The target is an NTP pyrophosphohydrolase from Synergistales, or possibly one domain of it.

Target sequence: MSLKDSHITCDWQQMDEYISKFFGKGVRVHSLLRSAVTVPLLSISGRPAVLLVEKKKDLPVHGGQVAFPGGKKEPHDASPVDTALREFSEETGLPSDALHVVGVMEPELTYTTGYVIVPVVGIIERADLLKRIKVDNNEISRVVLFFLDGADGQGLKFNLETLASDLGFSLLYPEFELESGLKIWGATGRILFRVLANGKQFFQGARECQCH

The site is a largely hydrophobic surface formed by strands, loops and a helix near the target's C-terminus. A 94-residue minibinder meets it with an N-terminal loop and two helices.

Starting binder sequence: MDKFFTEEDFFEFFSENGKGLKDIVAEEYAETILKLIKEGKPPKIVLILLYQLFKLNKDLARKVIKKYKKSKEGRKRFKEFLKEFGFDFSPFED

Predicted structure:
């Protein structure tokens, strides 16, 4: 029996309880803003890829910020899946049902900006829908495709980053650089790495939803 | 028309390519760990990273641990790490 459907039905209250248990006492997660992103998987010319976007920002210093489609929870969002699909549709112009949700990844933190991010994995089963993405809108400046089947031209680097904690703990965090010069880093880079390294777990059968 | 990847196609892709990617990433971990050892970074950080490498590639982690333990300081710190964390690192021992 697959838990994919039960996993996608967790509401934000259930997810908030899970987030508190997952990060524990050492992180003050109740004060962090909630957000969700989609991890949109697809195939292009027989090659597996993930859809990212370059978001429009009023910040001149950060070269194009490449991220998964997504954003903050809004009061009317019942679940992280609802948040992720709403943002996906707003940012791409595609209907929310263009993305077939297959699972939810463990939460990520942005240590400097104060978000908890719930990544929602889905499949865009119709690659022809990419033609309908409304680029250069108020939300995004362009679509970025990351092809999963090769490191060629997408360079994988590791950066040592010290987590903000009294433990002095350091972790390696991946950074990706595309041939275009765009960089994928921070929480986006961490989520992308987890997809690349552990992607089969999203399809491998039941992963019990902690929101039960 | 282009082939669509189903859930089963993605499972097969990640099953076949995730292992290869883990090996590539493990090599980068190993190289970074050895660089940090050379730079004299705190043993606790190095040993935590070695534990992460072990989860990615046990054989490579063993090679790096052997290199780490060649020095008197490395052997001492490895013993202290095992004692401090109470963790069984028997897979890392000869």
């Amino acid at each position: 029996m697959s838990l994919k459907d039960s996993h996608i039905t967790c509401d934000w209250q259930q997810m908030d309880e899970y987030i508190s248990k997952f990060f524990g006492k050492g992180v003050r997660v109740h004060s962090l803003l909630r957000s969700a992103v989609t991890v949109p998987l697809l195939s292009i010319s027989g090659r597996p890829a993930v859809l990212l976007v370059e978001k429009k920002k009023d910040l001149p210093v950060h070269g194009g910020q490449v991220a998964f489609p997504g954003g903050k929870k809004e009061p009317h969002d019942a679940s992280p899946v609802d948040t992720a699909l709403r943002e996906f549709s707003e940012e791409t112009g595609l209907p929310s049902d263009a993305l077939h949700v297959v699972g939810v990844m463990e939460p990520e933190l942005t240590y400097t900006t104060g978000y908890v991010i719930v990544p929602v994995v889905g499949i865009i089963e119709r690659a022809d829908l990419l033609k309908r993405i409304k680029v250069d809108n108020n939300e995004i400046s362009r679509v970025v495709l990351f092809f999963l089947d090769g490191a060629d031209g997408q360079g994988l680097k590791f950066n040592l980053e010290t987590l903000a904690s009294d433990l002095g703990f350091s972790l390696l965090y991946p950074e990706f650089e595309l041939e275009s010069g765009l960089k994928i880093w921070g929480a986006t880079g961490r989520i992308l790495f987890r997809v690349l390294a552990n992607g089969k777990q999203f399809f491998q059968g039941a992963r019990e939803c902690q929101c039960h | 028309m282009d082939k669509f990847f189903t859930e089963e196609d993605f499972f097969e892709f990640f099953s076949e390519n995730g292992k290869g990617l883990k090996d590539i990433v493990a090599e980068e971990y190993a190289e970074t760990i050895l660089k940090l050892i050379k730079e004299g970074k705190p043993p606790k950080i190095v040993l935590i990273l070695l534990y992460q490498l072990f989860k990615l590639n046990k054989d490579l982690a063993r090679k790096v641990i052997k290199k780490y333990k060649k020095s008197k300081e490395g052997r001492k710190r490895f013993k202290e790490f095992l004692k401090e964390f109470g963790f069984d690192f028997s897979p890392f021992e000869d």

All structures and binding effects described here are computed, and none is measured.

## Design 1

F11M, F14H and E28F produce a large predicted loss, and no reliable pose emerges. In the starting design, Phe11 and Phe14 of the binder's first helix both lie against target Lys200 and Phe203, while Glu28 meets target Phe158. Polar histidine probably suits this hydrophobic patch poorly, although the three mutations cannot be separated.

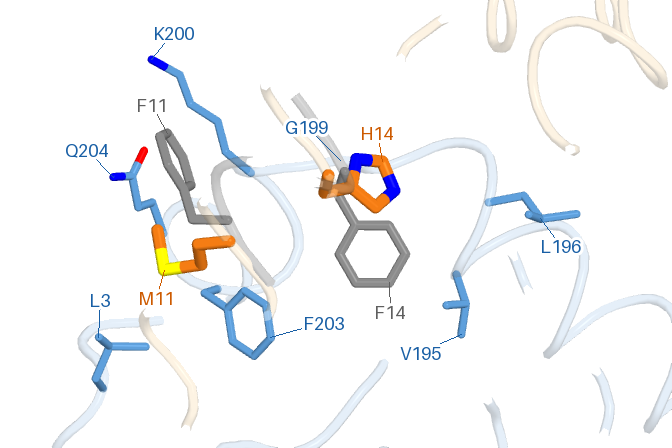
F14H and F11M near target Val195, Lys200 and Phe203, with old side chains gray, new ones orange and target residues blue. Dashes in these pictures mark polar contacts in a single prediction; the text follows the consensus of the predictions, so the two can differ.

## Design 2

With D2R, F14V, L21M and E28Y, the predicted effect is negative, and the binder's placement is uncertain. Its Asp2 originally hydrogen-bonds to the backbone of target Ser45, and its Leu21 rests on target Leu196. Valine may be too short to span the surface that binder Phe14 covers.

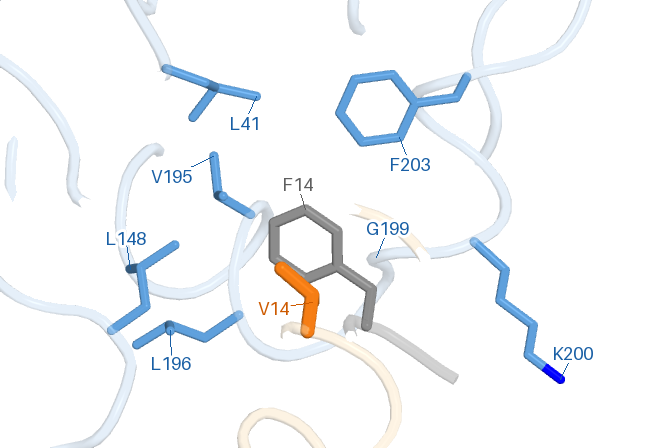
F14V beside target Leu148, Val195 and Phe203.

## Design 3

F4N, F14L, L21I and K22R give a predicted loss, without a dependable pose. The mutations remove binder Phe4 from target Glu125, Arg126 and Ala127, and alter Lys22, which meets target Ala197. Leucine keeps position 14 hydrophobic but may not substitute for a broad, flat ring.

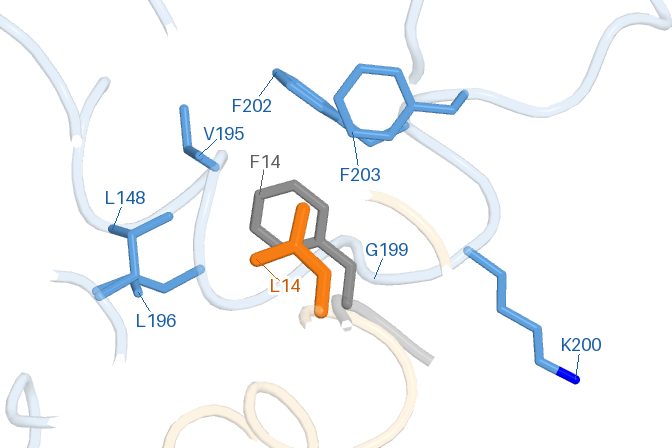
F14L among target Leu148, Val195 and Phe203.

## Design 4

The predicted effect of F10I, I45V and L49F is negative, and the complex is poorly defined. Binder Phe10 originally fits among target Leu41, Leu42, Ile123 and Phe203, a space isoleucine may underfill. The second helix changes too, where binder Ile45 and Leu49 meet target Ser170 and Leu172.

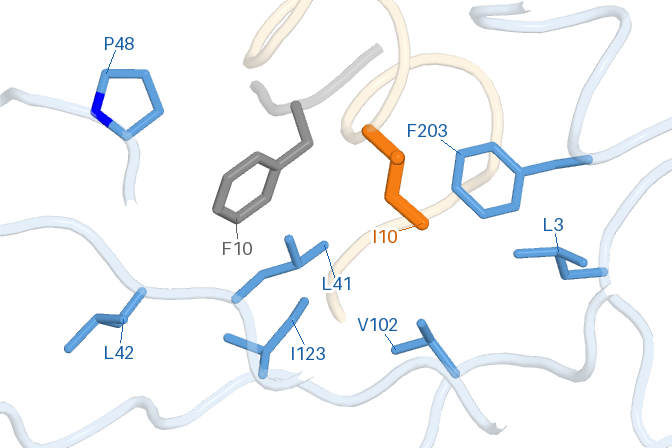
F10I near target Leu41, Ile123 and Phe203.

## Design 5

Combining F10W, F11E, V25A and I45T brings a predicted gain. Binder Trp10 keeps target Leu41, Leu42 and Phe203 and trades Ile123 for Pro48, plausibly covering this hydrophobic patch better with its larger ring. The binder's Glu11 retains only target Gln204, its Ala25 still reaches Phe158 and Phe193, and its Thr45 grazes Ser170. No single mutation can be credited, and all four carry forward in the best design so far.

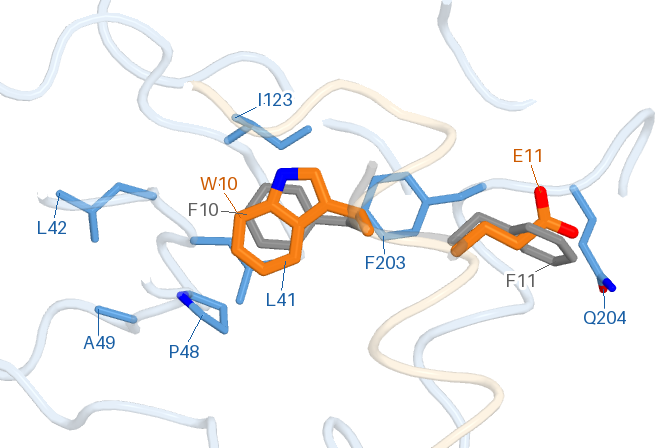
F10W and F11E with target Leu41, Pro48, Phe203 and Gln204.

## Design 6

A large predicted loss follows N17S, L21E, Y29I and K44E, leaving no trustworthy pose. Glutamate puts a charge where binder Leu21 lies against target Leu156, Phe193 and Leu196, which is probably costly. Binder Tyr29 and Lys44, which hydrogen-bond to the target backbone at Leu172 and Leu167, are also replaced.

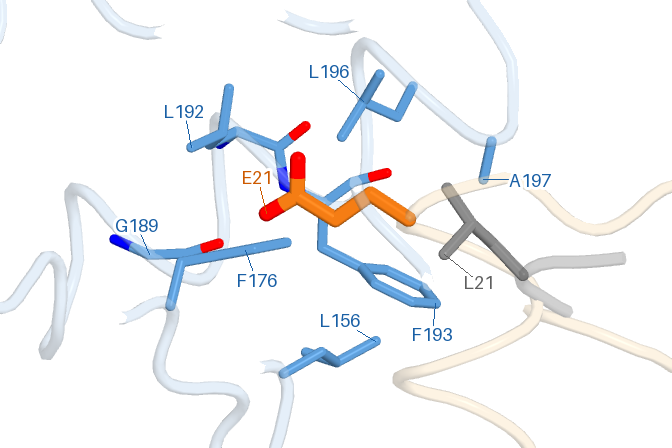
L21E, overlaid on the earlier design's pose, near target Leu156, Phe193 and Leu196.

## Design 7

For K3S, F5L and W10F, the predicted effect is strongly negative. Binder Phe10 keeps tryptophan's partners and regains target Ile123. Binder Leu5 loses target Gly46, and the backbone hydrogen bond to target Ser43 passes to binder Ser3. The smaller side chains may bury less surface, but these modest changes hardly explain so large a loss.

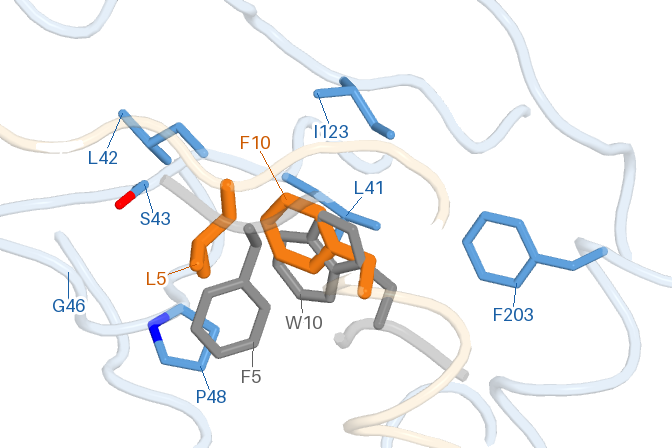
W10F and F5L beside target Leu41, Ser43, Pro48 and Phe203.

## Design 8

E7F, F14W and I48L lead to a predicted loss. Binder Phe7 adds target Val102 and Ile123, binder Leu48 adds Phe22 and Leu171, and binder Trp14 exchanges Leu41 for Leu148. Meanwhile, the binder's Phe13 and Leu36 lose target Leu196 and Leu160. The extra bulk may disturb how the first helix sits.

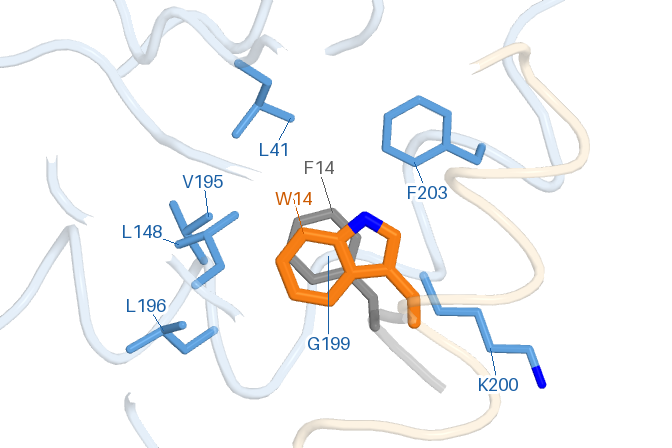
F14W against target Leu148, Leu196 and Phe203.

## Design 9

W10T, E11Q, F14D and Q52F cause a large predicted loss, with no credible pose. Both binder rings that meet target Leu41 and Phe203 give way to small polar groups. Burying a charged aspartate beside target Val195 and Leu196 is likely to be especially unfavorable.

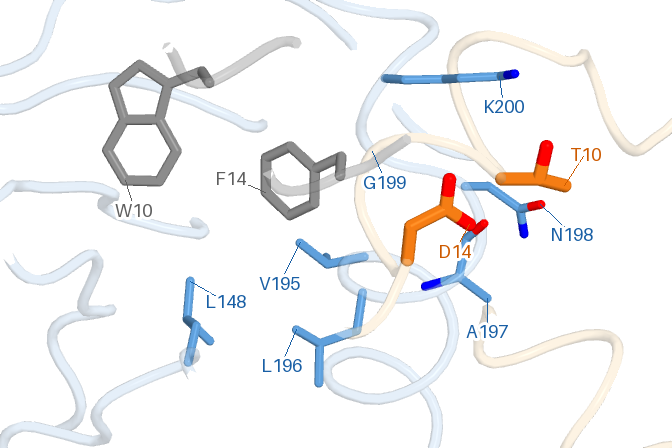
F14D and W10T, overlaid on the earlier design's pose, near target Leu148, Val195 and Leu196.

## Design 10

With E7K and N17L, the predicted effect is positive. Binder Asn17 only brushes target Leu196, whereas leucine settles against it and reaches Ala151 and Asp152. Extending the hydrophobic face probably helps, though binder Lys7, still against target Phe203, may contribute through its charge. This becomes the best design so far.

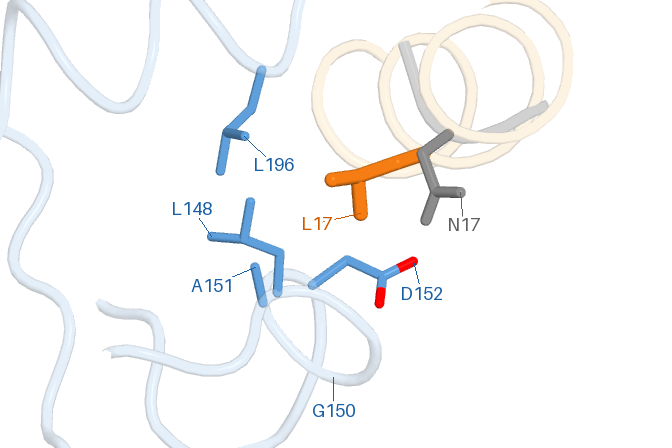
N17L next to target Ala151, Asp152 and Leu196.

## Design 11

The pair F13Y and Y29A yields a large predicted loss. Binder Tyr13 keeps target Pro48 and Leu148 and hydrogen-bonds to the latter's backbone, but binder Ala29 scarcely reaches target Leu172. The pose shifts, and binder Leu17 loses target Ala151 and Asp152. The new hydrogen bond apparently cannot offset the lost packing.

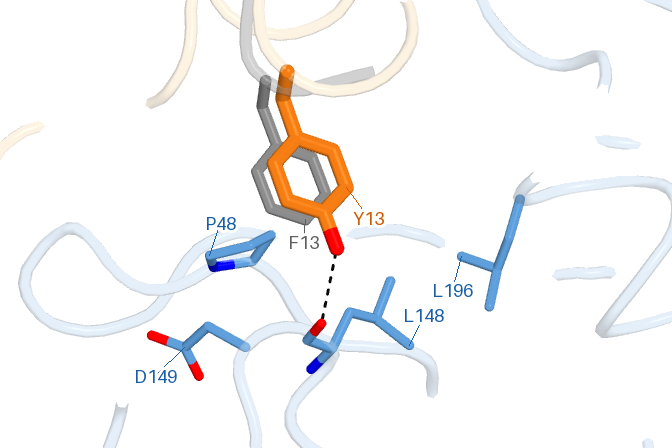
F13Y near target Pro48 and Leu148.

## Design 12

The predicted effect of M1Q, F5R, E11M and I48V is neutral, so none is retained. Binder Arg5 loses steady contact, but its neighbor Phe4 takes over target Ser43 and Pro48. Binder Met11 gives up a hydrogen bond to target Gln204 while adding Lys200 and Phe203. These exchanges may cancel out.

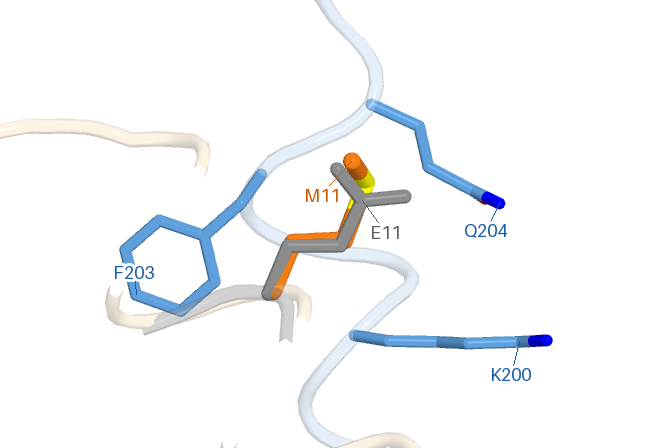
M11 from E11M beside target Lys200, Phe203 and Gln204.

## Design 13

F4H, A25M and L49A have a strongly negative predicted effect. Binder Ala49 no longer reaches target Ser170 and Leu171, and binder His4 only skims Glu125. Binder Met25, though larger, loses target Phe158, and the binder's Thr32 and Leu36 lose Leu172 and Leu160. Methionine may hold the helix away while alanine leaves a gap.

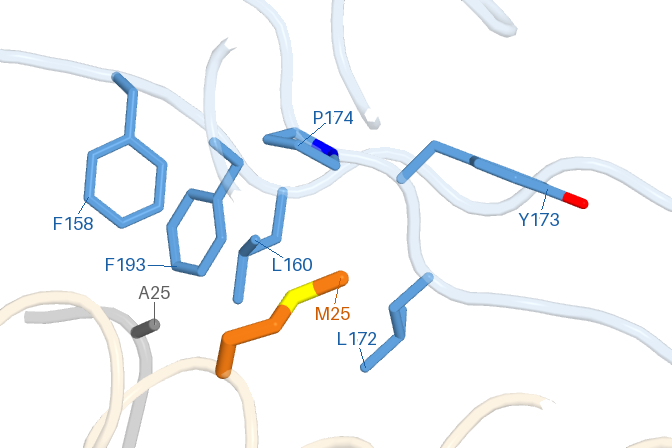
A25M near target Phe158 and Phe193.

## Design 14

A predicted loss accompanies L21F and K35E. Binder Phe21 keeps target Phe193 and Leu196 and exchanges Asp152 for Leu156, Phe176 and Ala197, while binder Phe5 loses its backbone hydrogen bond to target Ser43. Binder residue 35 has no stable target contact in either form, so the contacts leave the cause unclear.

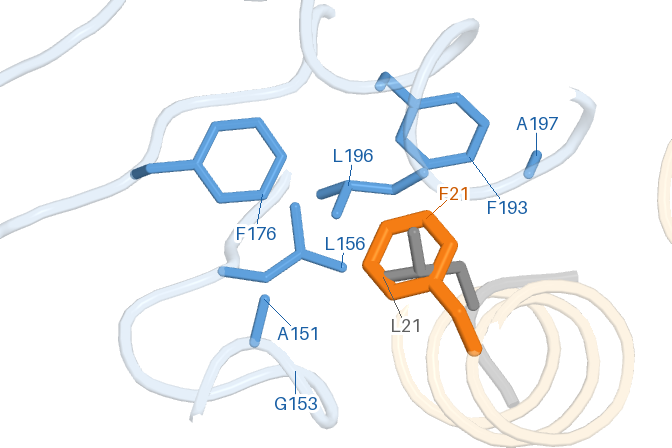
L21F among target Leu156, Phe176, Phe193 and Leu196.

## Design 15

For M1S and Y29M, the predicted effect is negative. Binder Met29 keeps target Leu172 and adds Phe158. However, serine lacks binder Met1's light contact around target Ser45, and binder Leu17 loses target Ala151. These small changes do not identify which mutation is responsible.

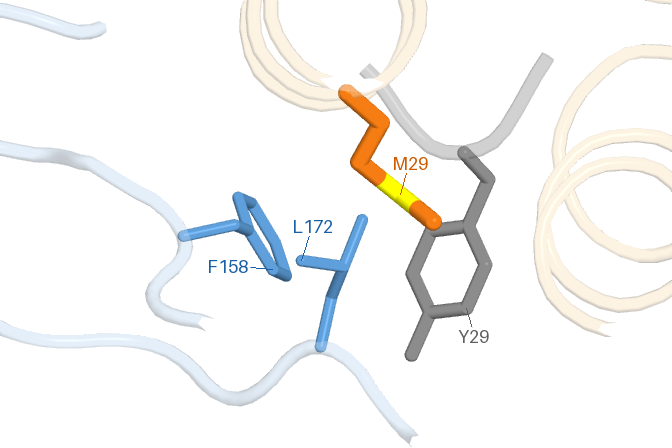
Y29M with target Phe158 and Leu172.

## Design 16

F5P, S15T, L36I and L49I result in a predicted loss. Binder Pro5, lacking an amide hydrogen, loses the backbone hydrogen bond to target Ser43, along with contacts to Gly46 and Pro48. Binder Ile36 only grazes target Leu160, while binder Thr15 and Ile49 preserve their predecessors' contacts. Looser packing at both ends of the interface is a possible cause.

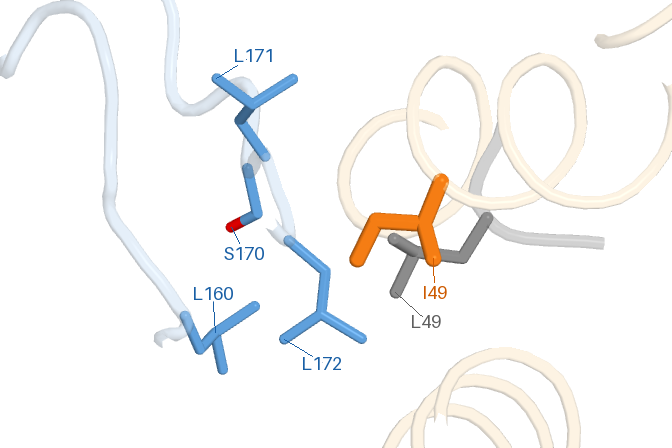
L49I against target Ser170 and Leu171.

## Design 17

L21F, I24K and Y29M deliver a predicted gain, and all three are kept. Binder Phe21 occupies the same hydrophobic pocket as in design 14, and binder Met29 moves from target Leu172 to Phe158, leaving Leu172 to binder Ile33. Lys24 of the binder lies loosely beside target Asp152, where opposite charges may attract. L21F and Y29M each appeared in a predicted loss, so the benefit may depend on Lys24, on their combination, or on omitting their earlier partners.

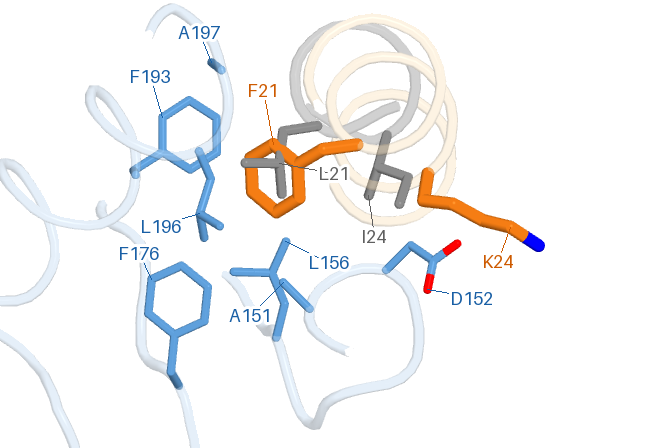
L21F and I24K near target Asp152, Phe176 and Phe193.

## The preferred interface

Design 17 is the best overall, with a confidently modelled interface and a large predicted gain over the start. It carries E7K, F10W, F11E, N17L, L21F, I24K, V25A, Y29M and I45T.

Final binder sequence: MDKFFTKEDWEEFFSELGKGFKDKAAEEMAETILKLIKEGKPPKTVLILLYQLFKLNKDLARKVIKKYKKSKEGRKRFKEFLKEFGFDFSPFED

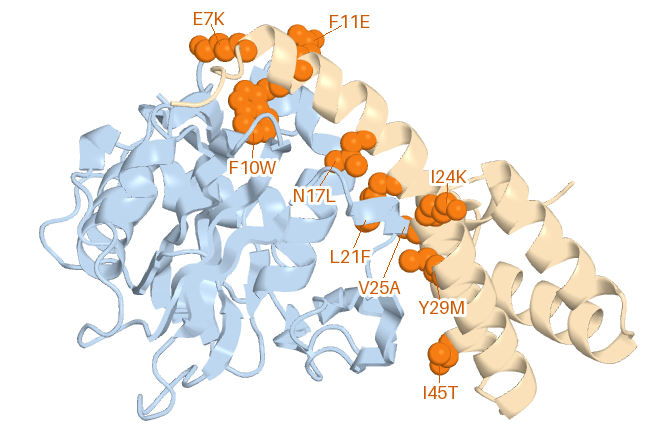
The final complex, with the target pale blue, the binder pale orange and side chains that differ from the start as orange spheres.

The predictions favor a continuous hydrophobic face along the binder's first helix. Its Trp10 and Phe14 cover target Leu41 and Phe203, its Phe13 meets Pro48 and Leu148, and its Leu17 rests on Leu196. Phenylalanine at binder position 21 fills the pocket of target Leu156, Phe176 and Phe193, and is favored in the company of Lys24 and Met29. Position 25 appears to suit a small side chain, while binder Leu36 and Leu49 provide the reach to cover target Leu160, Leu171 and Leu172.

Because mutations always come in groups, these preferences remain inferences. The predictions argue against replacing binder Phe14, shrinking positions 10, 29 or 49, and burying charge at 14 or 21. Charge appears tolerated at the margins, at binder positions 7, 11 and 24.